# Nanobody against uL24: design rounds on a basic strand surface

The target was uL24, a protein of the large ribosomal subunit, here from the PVC group of bacteria; the chain shown may be one domain of it. The binder covered a face built largely of strands. One part was rich in positive charge, with R7, K8, K24, K29 and K30 around the greasy side chain of L26. Another ran through V58, E59, R60, E61 and S62, where acidic and basic residues alternate, with L41 nearby. E37 sat in a loop at the edge.

Everything below is computed, structures and binding effects alike; nothing was measured.

Target sequence: MAQAIKRKQEVVVISGAHKGKRGKVLSVKKNERVLIEGVNLITKYERKTQENPEGGSVERESSIHYSNVMSAEKFDAKQKK

The binder was a nanobody, and both chains are numbered sequentially from their first residue.

Starting design: QVQLVESGGGLVQAGGSLRLSCTASGYISSIFYMAWYRQAPGKERELVAAIFSDEDDDYADSVKGRFTISRDNTKNTVSLQMDSLKPEDTAVYYCNARFSDDDTDYSYLFWGQGTQVTVSS

Computed backbone of the complex, before any changes:
């Protein structure tokens, strides 16, 4: 329900395609979504083959709904042997 | 398009200092996050330090007290002052910037080409 997810708070993705990833919250978006550093990335490679990784690439981070994340503190507390 | 240009890398003795700089150019009116990452051979890329547009910052535990990140929002420049360098800091350092519009549910990421930092013992 209500959750105090804040910028710089470390979270763990607990469901979906990114389950198990952790990262810090970069931004709290509308509609109960958050941008998490390094999570839900799409990479566009514009140049040659991967053998020639020259130049820049363009990546997007899409937000994840609050229901799919848990604070790392709470998650780690649950991960007792 | 958006380009990030890094400078300041090089070879230094352990205990020495380097200052990395990165300037974002092109059309970039909404950079909310700038950061330095590093990648040593055989290791995954890791965050070193980050700074938000309001100058709130964050550091990897391994560099706290030794590295200082700062940014100049008028020039879209981020700097990393690296003091008390250790051989384990040897890596390619990458500048990263993230921007988004307020009404989108995603951000764009841009990376520099990297600058080598080598710390000899």
């Amino acid at each position: 329900m209500a959750q105090a997810i804040k910028r710089k708070q470390e979270v763990v993705v607990i469901s979906g395609a990114h389950k198990g990833k952790r990262g810090k919250v970069l931004s709290v978006k509308k509609n109960e979504r958050v941008l998490i550093e390094g999570v839900n990335l799409i990479t566009k490679y514009e140049r040659k083959t991967q053998e020639n990784p020259e130049g820049g690439s363009v990546e997007r981070e899409s937000s994840i709904h609050y229901s799919n994340v848990m604070s790392a503190e709470k998650f780690d507390a649950k991960q007792k042997k | 398009q958006v380009q990030l240009v890094e400078s300041g890398g090089g070879l230094v003795q352990a205990g020495g200092s380097l200052r990395l700089s990165c300037t974002a150019s092109g059309y970039i009116s909404s950079i909310f996050y700038m950061a330095w990452y590093r990648q040593a051979p055989g290791k995954e890329r890791e965050l070193v330090a980050a700074i938000f547009s309001d100058e709130d910052d964050d550091y990897a535990d391994s560099v706290k007290g030794r590295f200082t990140i700062s940014r100049d929002n008028t020039k879209n420049t981020v700097s990393l002052q690296m003091d008390s360098l250790k051989p384990e800091d040897t890596a390619v350092y990458y500048c990263n910037a993230r921007f988004s519009d307020d009404d989108t549910d995603y951000s764009y990421l841009f990376w520099g080409q990297g600058t080598q930092v080598t710390v000899s013992s």

In the starting model, the CDR2 acids D54, D56 and D58 faced R7, K8 and K24. F32 and Y33 of CDR1 rested on L26. CDR3 ran beside the target, pairing its backbone with E59, E61 and S63 while L109 sat over L41. This design was the first incumbent.

## 1. D101E, L109F and F110M

With D101E, L109F and F110M, all in CDR3, the binder was expected to bind less tightly, and the incumbent stayed. L109 had packed on L41, E59, R60 and E61, and its backbone had bonded to E59. D101 made only slight contact with K29, and F110 had no steady contact. The mutated complex was not modelled confidently, so its new contacts cannot be read. A bulkier ring at 109 may have fitted poorly, but the three mutations were not separated.

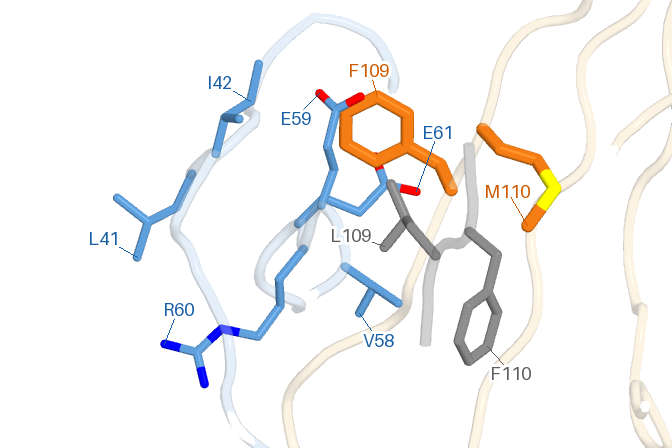
Close-up of L109F and F110M, with old side chains in gray, new ones in orange and target residues L41, I42, V58, E59, R60 and E61 in blue. Dashes in these pictures mark polar contacts in a single prediction; the discussion ignores those that don't recur across predictions.

## 2. F32Y, D56V and D57N

The trio F32Y in CDR1 and D56V and D57N in CDR2 was predicted to be highly unfavorable for binding, so the incumbent stayed. D56 had formed salt bridges with R7 and K8, D57 had bonded to K8 through its backbone, and F32 had packed on L26. No reliable placement came out for the variant. Valine cannot replace the negative charge of D56, which probably contributed to the loss, though the other two changes may have shared in it.

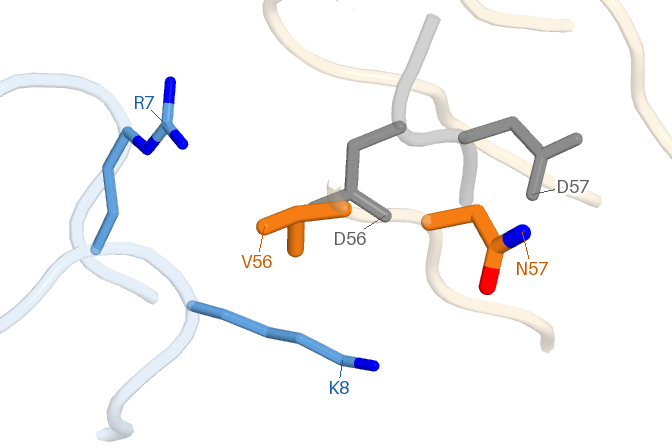
Close-up of D56V and D57N beside target residues R7 and K8.

## 3. D58G and D102Q

Against the target, D58G in CDR2 plus D102Q in CDR3 made for a worse binder by prediction, and neither was kept. D58 had packed on K8 and formed a salt bridge with K24; D102 had no steady contact. The model of the pair was too uncertain to show what replaced them. Glycine has no side chain to offer K24, so lost charge pairing is a likely cause, with any part played by D102Q unresolved.

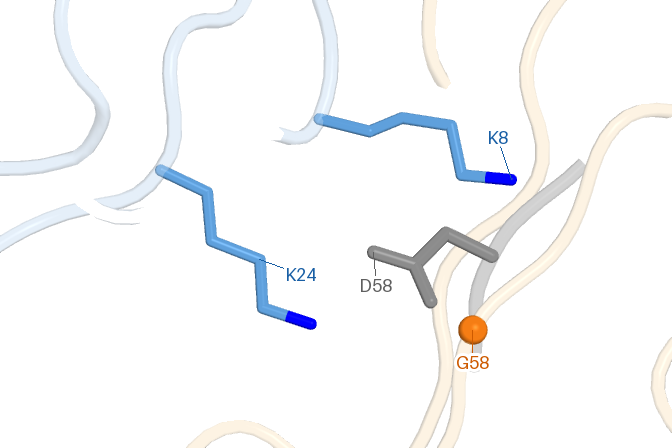
Close-up of D58G beside target residues K8 and K24.

## 4. S100R and T104S

With S100R and T104S in CDR3, the binder was expected to bind just as tightly, and the incumbent stayed. S100 had hydrogen-bonded to K29; R100 instead placed a positive charge near that lysine. At 104 the hydrogen bond to K29 came from the binder's backbone and survived the change to serine. The bond from S100 may therefore be worth little, although a small effect of T104S could have masked a cost.

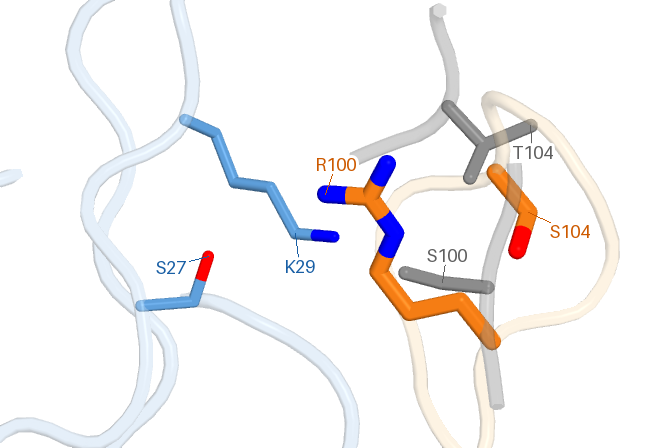
Close-up of S100R and T104S beside target residues S27 and K29.

## 5. T104D

T104D, tried alone in CDR3, was predicted to be neutral for binding, so the incumbent was retained. The backbone at 104 hydrogen-bonded to K29 before and after. The aspartate added a negative charge in a basic neighborhood, but the model showed no salt bridge from it. That the existing contact never depended on the side chain probably explains the flat result.

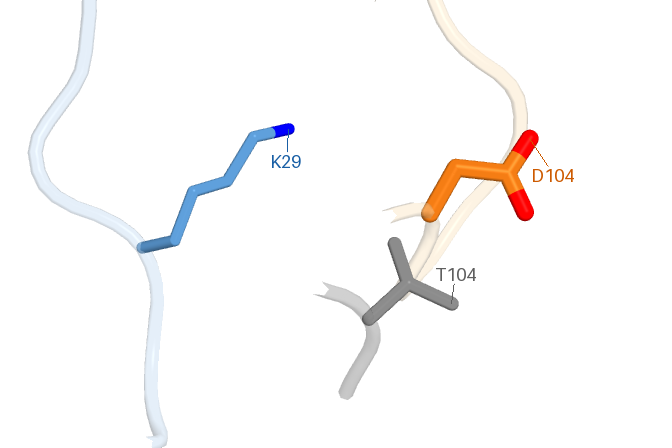
Close-up of T104D beside target residue K29.

## 6. Y33L, D101K and T104D

Against the target, the combination of Y33L in CDR1 with D101K and T104D in CDR3 made for a better binder by prediction, and all three mutations were carried forward. L33 still packed on L26, as Y33 had. K101 touched K29 only lightly, like D101 before it, and the backbone bond from 104 remained. Framework residue L47 newly packed on E37. T104D had been neutral alone, so the gain probably needed Y33L, D101K or both; these contacts do not say which.

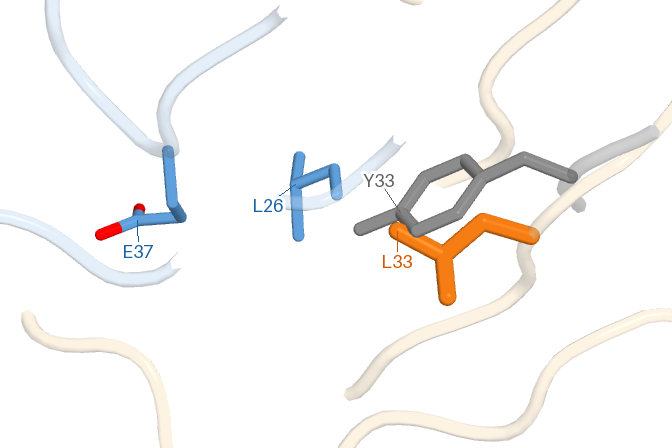
Close-up of Y33L beside target residues L26 and E37.

## 7. L33R, R98P and D103A

With L33R in CDR1 and R98P and D103A in CDR3, the binder was expected to bind far less tightly, and the incumbent stayed. L33 had packed on L26. R98 had packed there too, with a salt bridge to E61, while D103 had paired with K30. The new complex had no dependable pose. The set put a charge where a greasy side chain had been and removed two charged partners, which plausibly explains the size of the drop without dividing the blame.

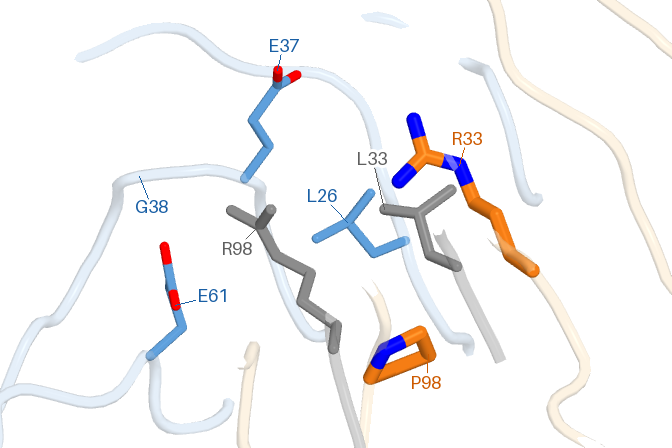
Close-up of R98P and L33R beside target residues L26, E37, G38 and E61.

## 8. Y108T

Y108T in CDR3 was predicted to be favorable for binding, and it joined the incumbent. Y108 had packed on E46, V58 and R60 and hydrogen-bonded to E46 and R60. The smaller T108 only grazed V58, E59 and R60. Elsewhere, the K101 backbone gained a hydrogen bond to K29 and S107 gained one to E61, while D105 lost a salt bridge with R33. The balance of contacts does not clearly explain the improvement.

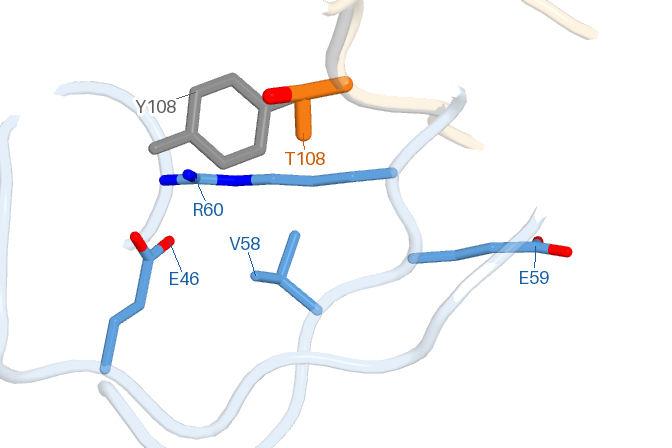
Close-up of Y108T beside target residues E46, V58, E59 and R60.

## 9. S100D and Y106L

Against the target, S100D and Y106L, both in CDR3, made for a much worse binder by prediction, and the incumbent stayed. D100 replaced a hydrogen bond to K29 with a salt bridge. Y106 had packed on and hydrogen-bonded to R60; L106 packed on R60 and S62 without that bond. T108 gained contacts with R60 and R98 packed on L26, but the K101 backbone lost its bond to K29. Losing the polar, aromatic tyrosine may have hurt, though the pair leaves the cause open.

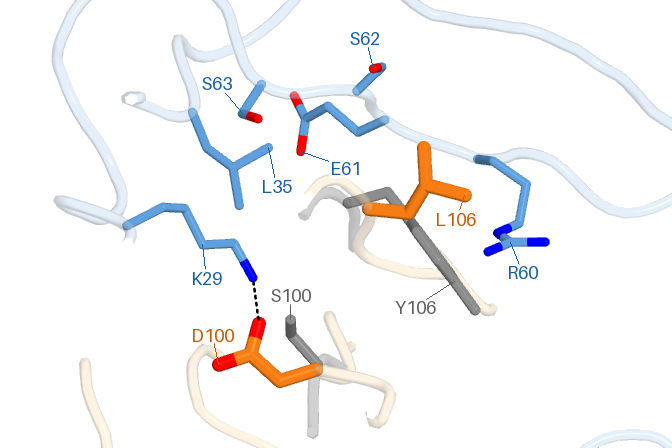
Close-up of Y106L and S100D beside target residues K29, L35, R60, E61, S62 and S63.

## 10. F99Q and S107A

With F99Q and S107A in CDR3, the binder was expected to bind more tightly, and both mutations entered the incumbent. F99 had packed on E51, whereas Q99 had no steady contact. S107 had bonded to E61 through both backbone and side chain; A107 kept the backbone pairing alone. R98 also packed on L26 again. A greasy ring beside an acidic residue may have been a poor match, but the gain cannot be assigned to either mutation.

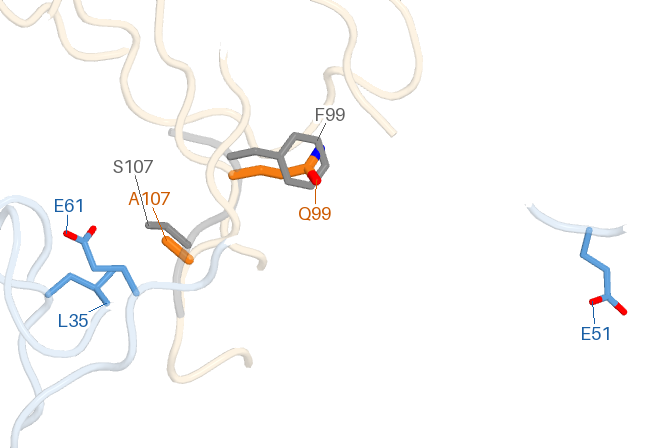
Close-up of S107A and F99Q beside target residues L35, E51 and E61.

## 11. F52Y, D57N and D102S

The set F52Y and D57N in CDR2 with D102S in CDR3 was predicted to be neutral for binding, so the incumbent stayed. Y52 kept the packing of F52 on R7, K8 and L26, and its side chain added a hydrogen bond to the backbone of L26. N57 kept the backbone bond to K8, and S102 touched K29 and K30 as lightly as D102 had. The preserved contacts fit the flat result.

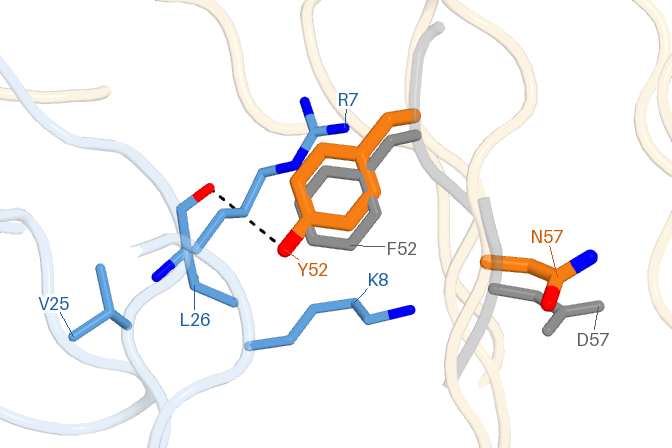
Close-up of F52Y and D57N beside target residues R7, K8, V25 and L26.

## 12. Y106N

Against the target, Y106N in CDR3 made for a worse binder by prediction and was not kept. Y106 had packed on R60. N106 packed on S62 instead and hydrogen-bonded to S63, including its backbone. D104 gained a salt bridge with R60, but the K101 backbone bond to K29 and the D105 backbone pairing with S63 disappeared. Asparagine is polar but lacks an aromatic ring for R60, a likely part of the loss.

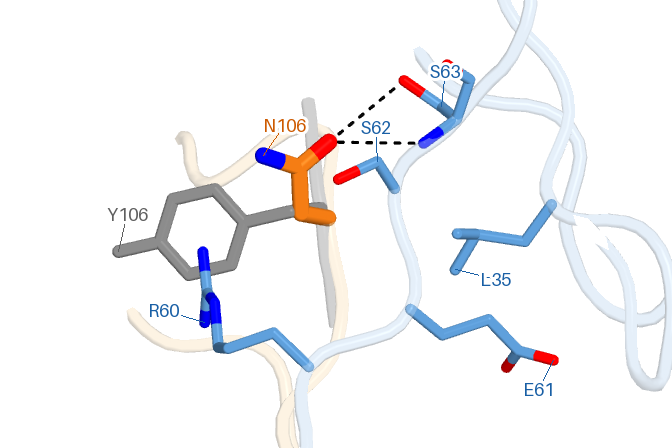
Close-up of Y106N beside target residues L35, R60, E61, S62 and S63.

## 13. F52Y

With F52Y alone in CDR2, the binder was expected to bind just as tightly, and F52 stayed in the incumbent. The tyrosine again packed on R7, K8 and L26 and again hydrogen-bonded to the backbone of L26. Both residues supply an aromatic ring, which seems to be what matters here; the extra bond brought no predicted gain.

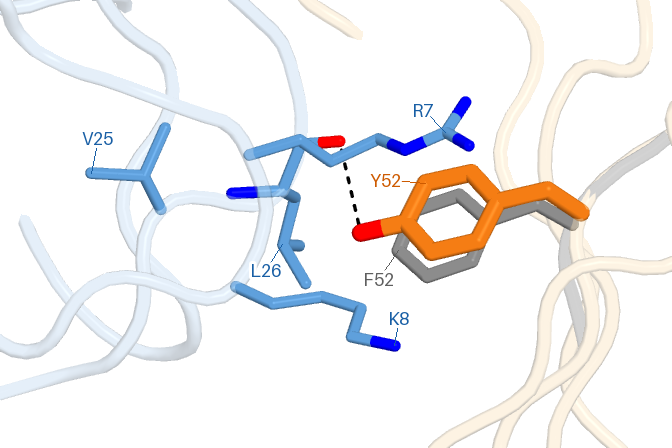
Close-up of F52Y beside target residues R7, K8, V25 and L26.

## 14. D103T

D103T in CDR3 was predicted to be neutral for binding, so D103 remained. The aspartate had formed a salt bridge with K30, while the uncharged threonine had no steady contact with the target. That particular charge pair therefore seems to add little to the predicted affinity.

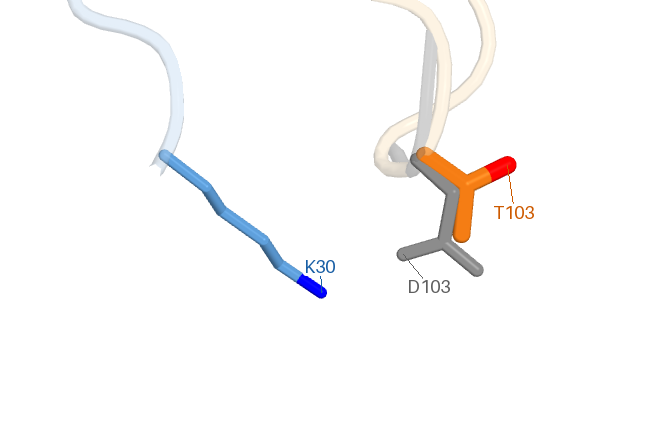
Close-up of D103T beside target residue K30.

## 15. L109D

Against the target, L109D in CDR3 made for a much worse binder by prediction, and the incumbent stayed. L109 had packed on L41, E59, R60 and E61, with its backbone paired to E59. The mutated complex could not be placed with confidence. Aspartate swaps a greasy side chain for a negative charge close to two glutamates, a likely reason for the large loss.

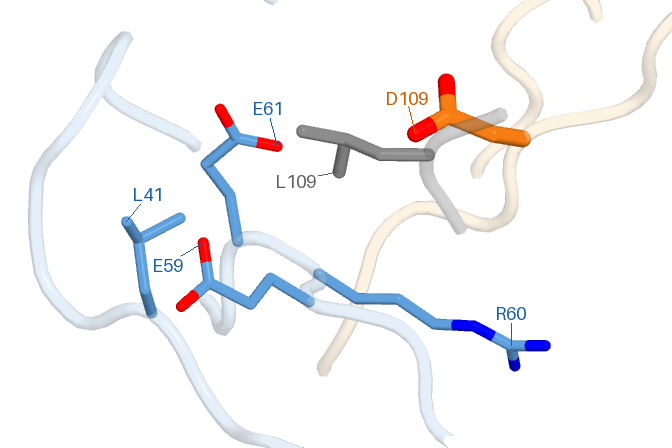
Close-up of L109D beside target residues L41, E59, R60 and E61.

## 16. L33F and D56P

With L33F in CDR1 and D56P in CDR2, the binder was expected to bind less tightly, and neither mutation was kept. F33 still packed on L26. D56 had made salt bridges with R7 and K8, while P56 offered only a backbone hydrogen bond to K8. E55 gained a salt bridge with R7, but Y37 and L47 stopped packing on E37, and D57 lost its backbone bond to K8. The missing charge at 56 is a plausible cause, though L33F was not tested alone.

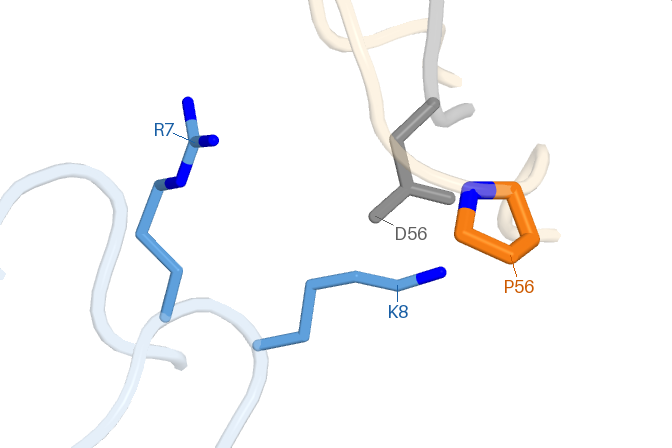
Close-up of D56P beside target residues R7 and K8.

## 17. Y106I

Y106I in CDR3 was predicted to be unfavorable for binding, so Y106 was retained. Isoleucine packed on both R60 and S62, where tyrosine had packed on R60 alone, and A107 newly packed on L35. More greasy contact did not compensate, which suggests that the aromatic ring beside R60 matters.

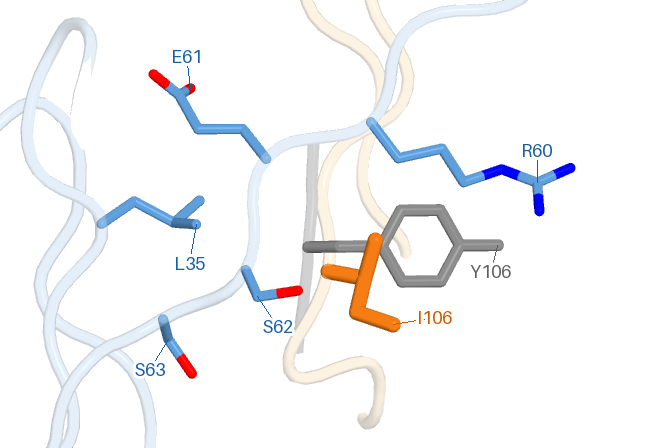
Close-up of Y106I beside target residues L35, R60, E61, S62 and S63.

## Final design and what this target wants

The best design was the incumbent from round 10, carrying Y33L, F99Q, D101K, T104D, S107A and Y108T. It was predicted to bind far better than the start, with moderate confidence in its modelled interface.

Final design: QVQLVESGGGLVQAGGSLRLSCTASGYISSIFLMAWYRQAPGKERELVAAIFSDEDDDYADSVKGRFTISRDNTKNTVSLQMDSLKPEDTAVYYCNARQSKDDDDYATLFWGQGTQVTVSS

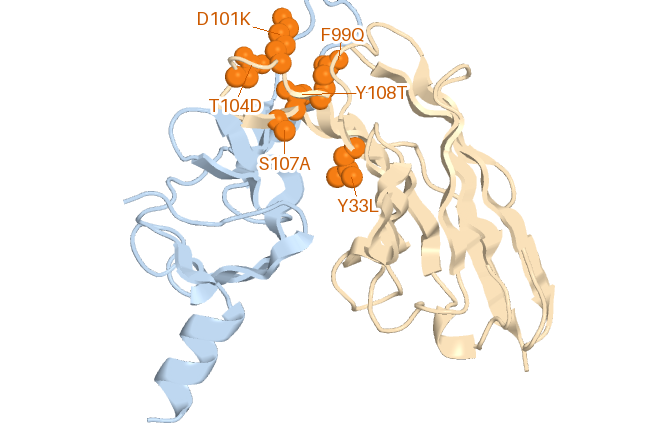
The whole final complex, with the target in pale blue, the binder in pale orange and the side chains that differ from the start as orange spheres.

The predictions favor acidic CDR2 side chains facing the basic patch: D56 toward R7 and K8, and D58 toward K8 and K24. Every round that removed either charge lost ground, though always alongside other mutations. Not every acid counted equally, since D103T was neutral despite losing its salt bridge with K30.

Around L26, an aromatic ring suits position 52, where phenylalanine and tyrosine performed alike. Leucine at 33 belonged to a winning set, while arginine and phenylalanine there belonged to losing ones. R98 may also be worth keeping for its contacts with L26 and E61.

In CDR3, L109 is best kept greasy: aspartate alone was predicted to be very costly, and phenylalanine appeared in a losing trio. Position 106 favors tyrosine against R60; asparagine and isoleucine each lost alone, and leucine lost in a pair. At 104 the backbone does the work, leaving the side chain freer to vary. Finally, larger is not always better: threonine at 108 outperformed tyrosine in the predictions despite touching less of the target.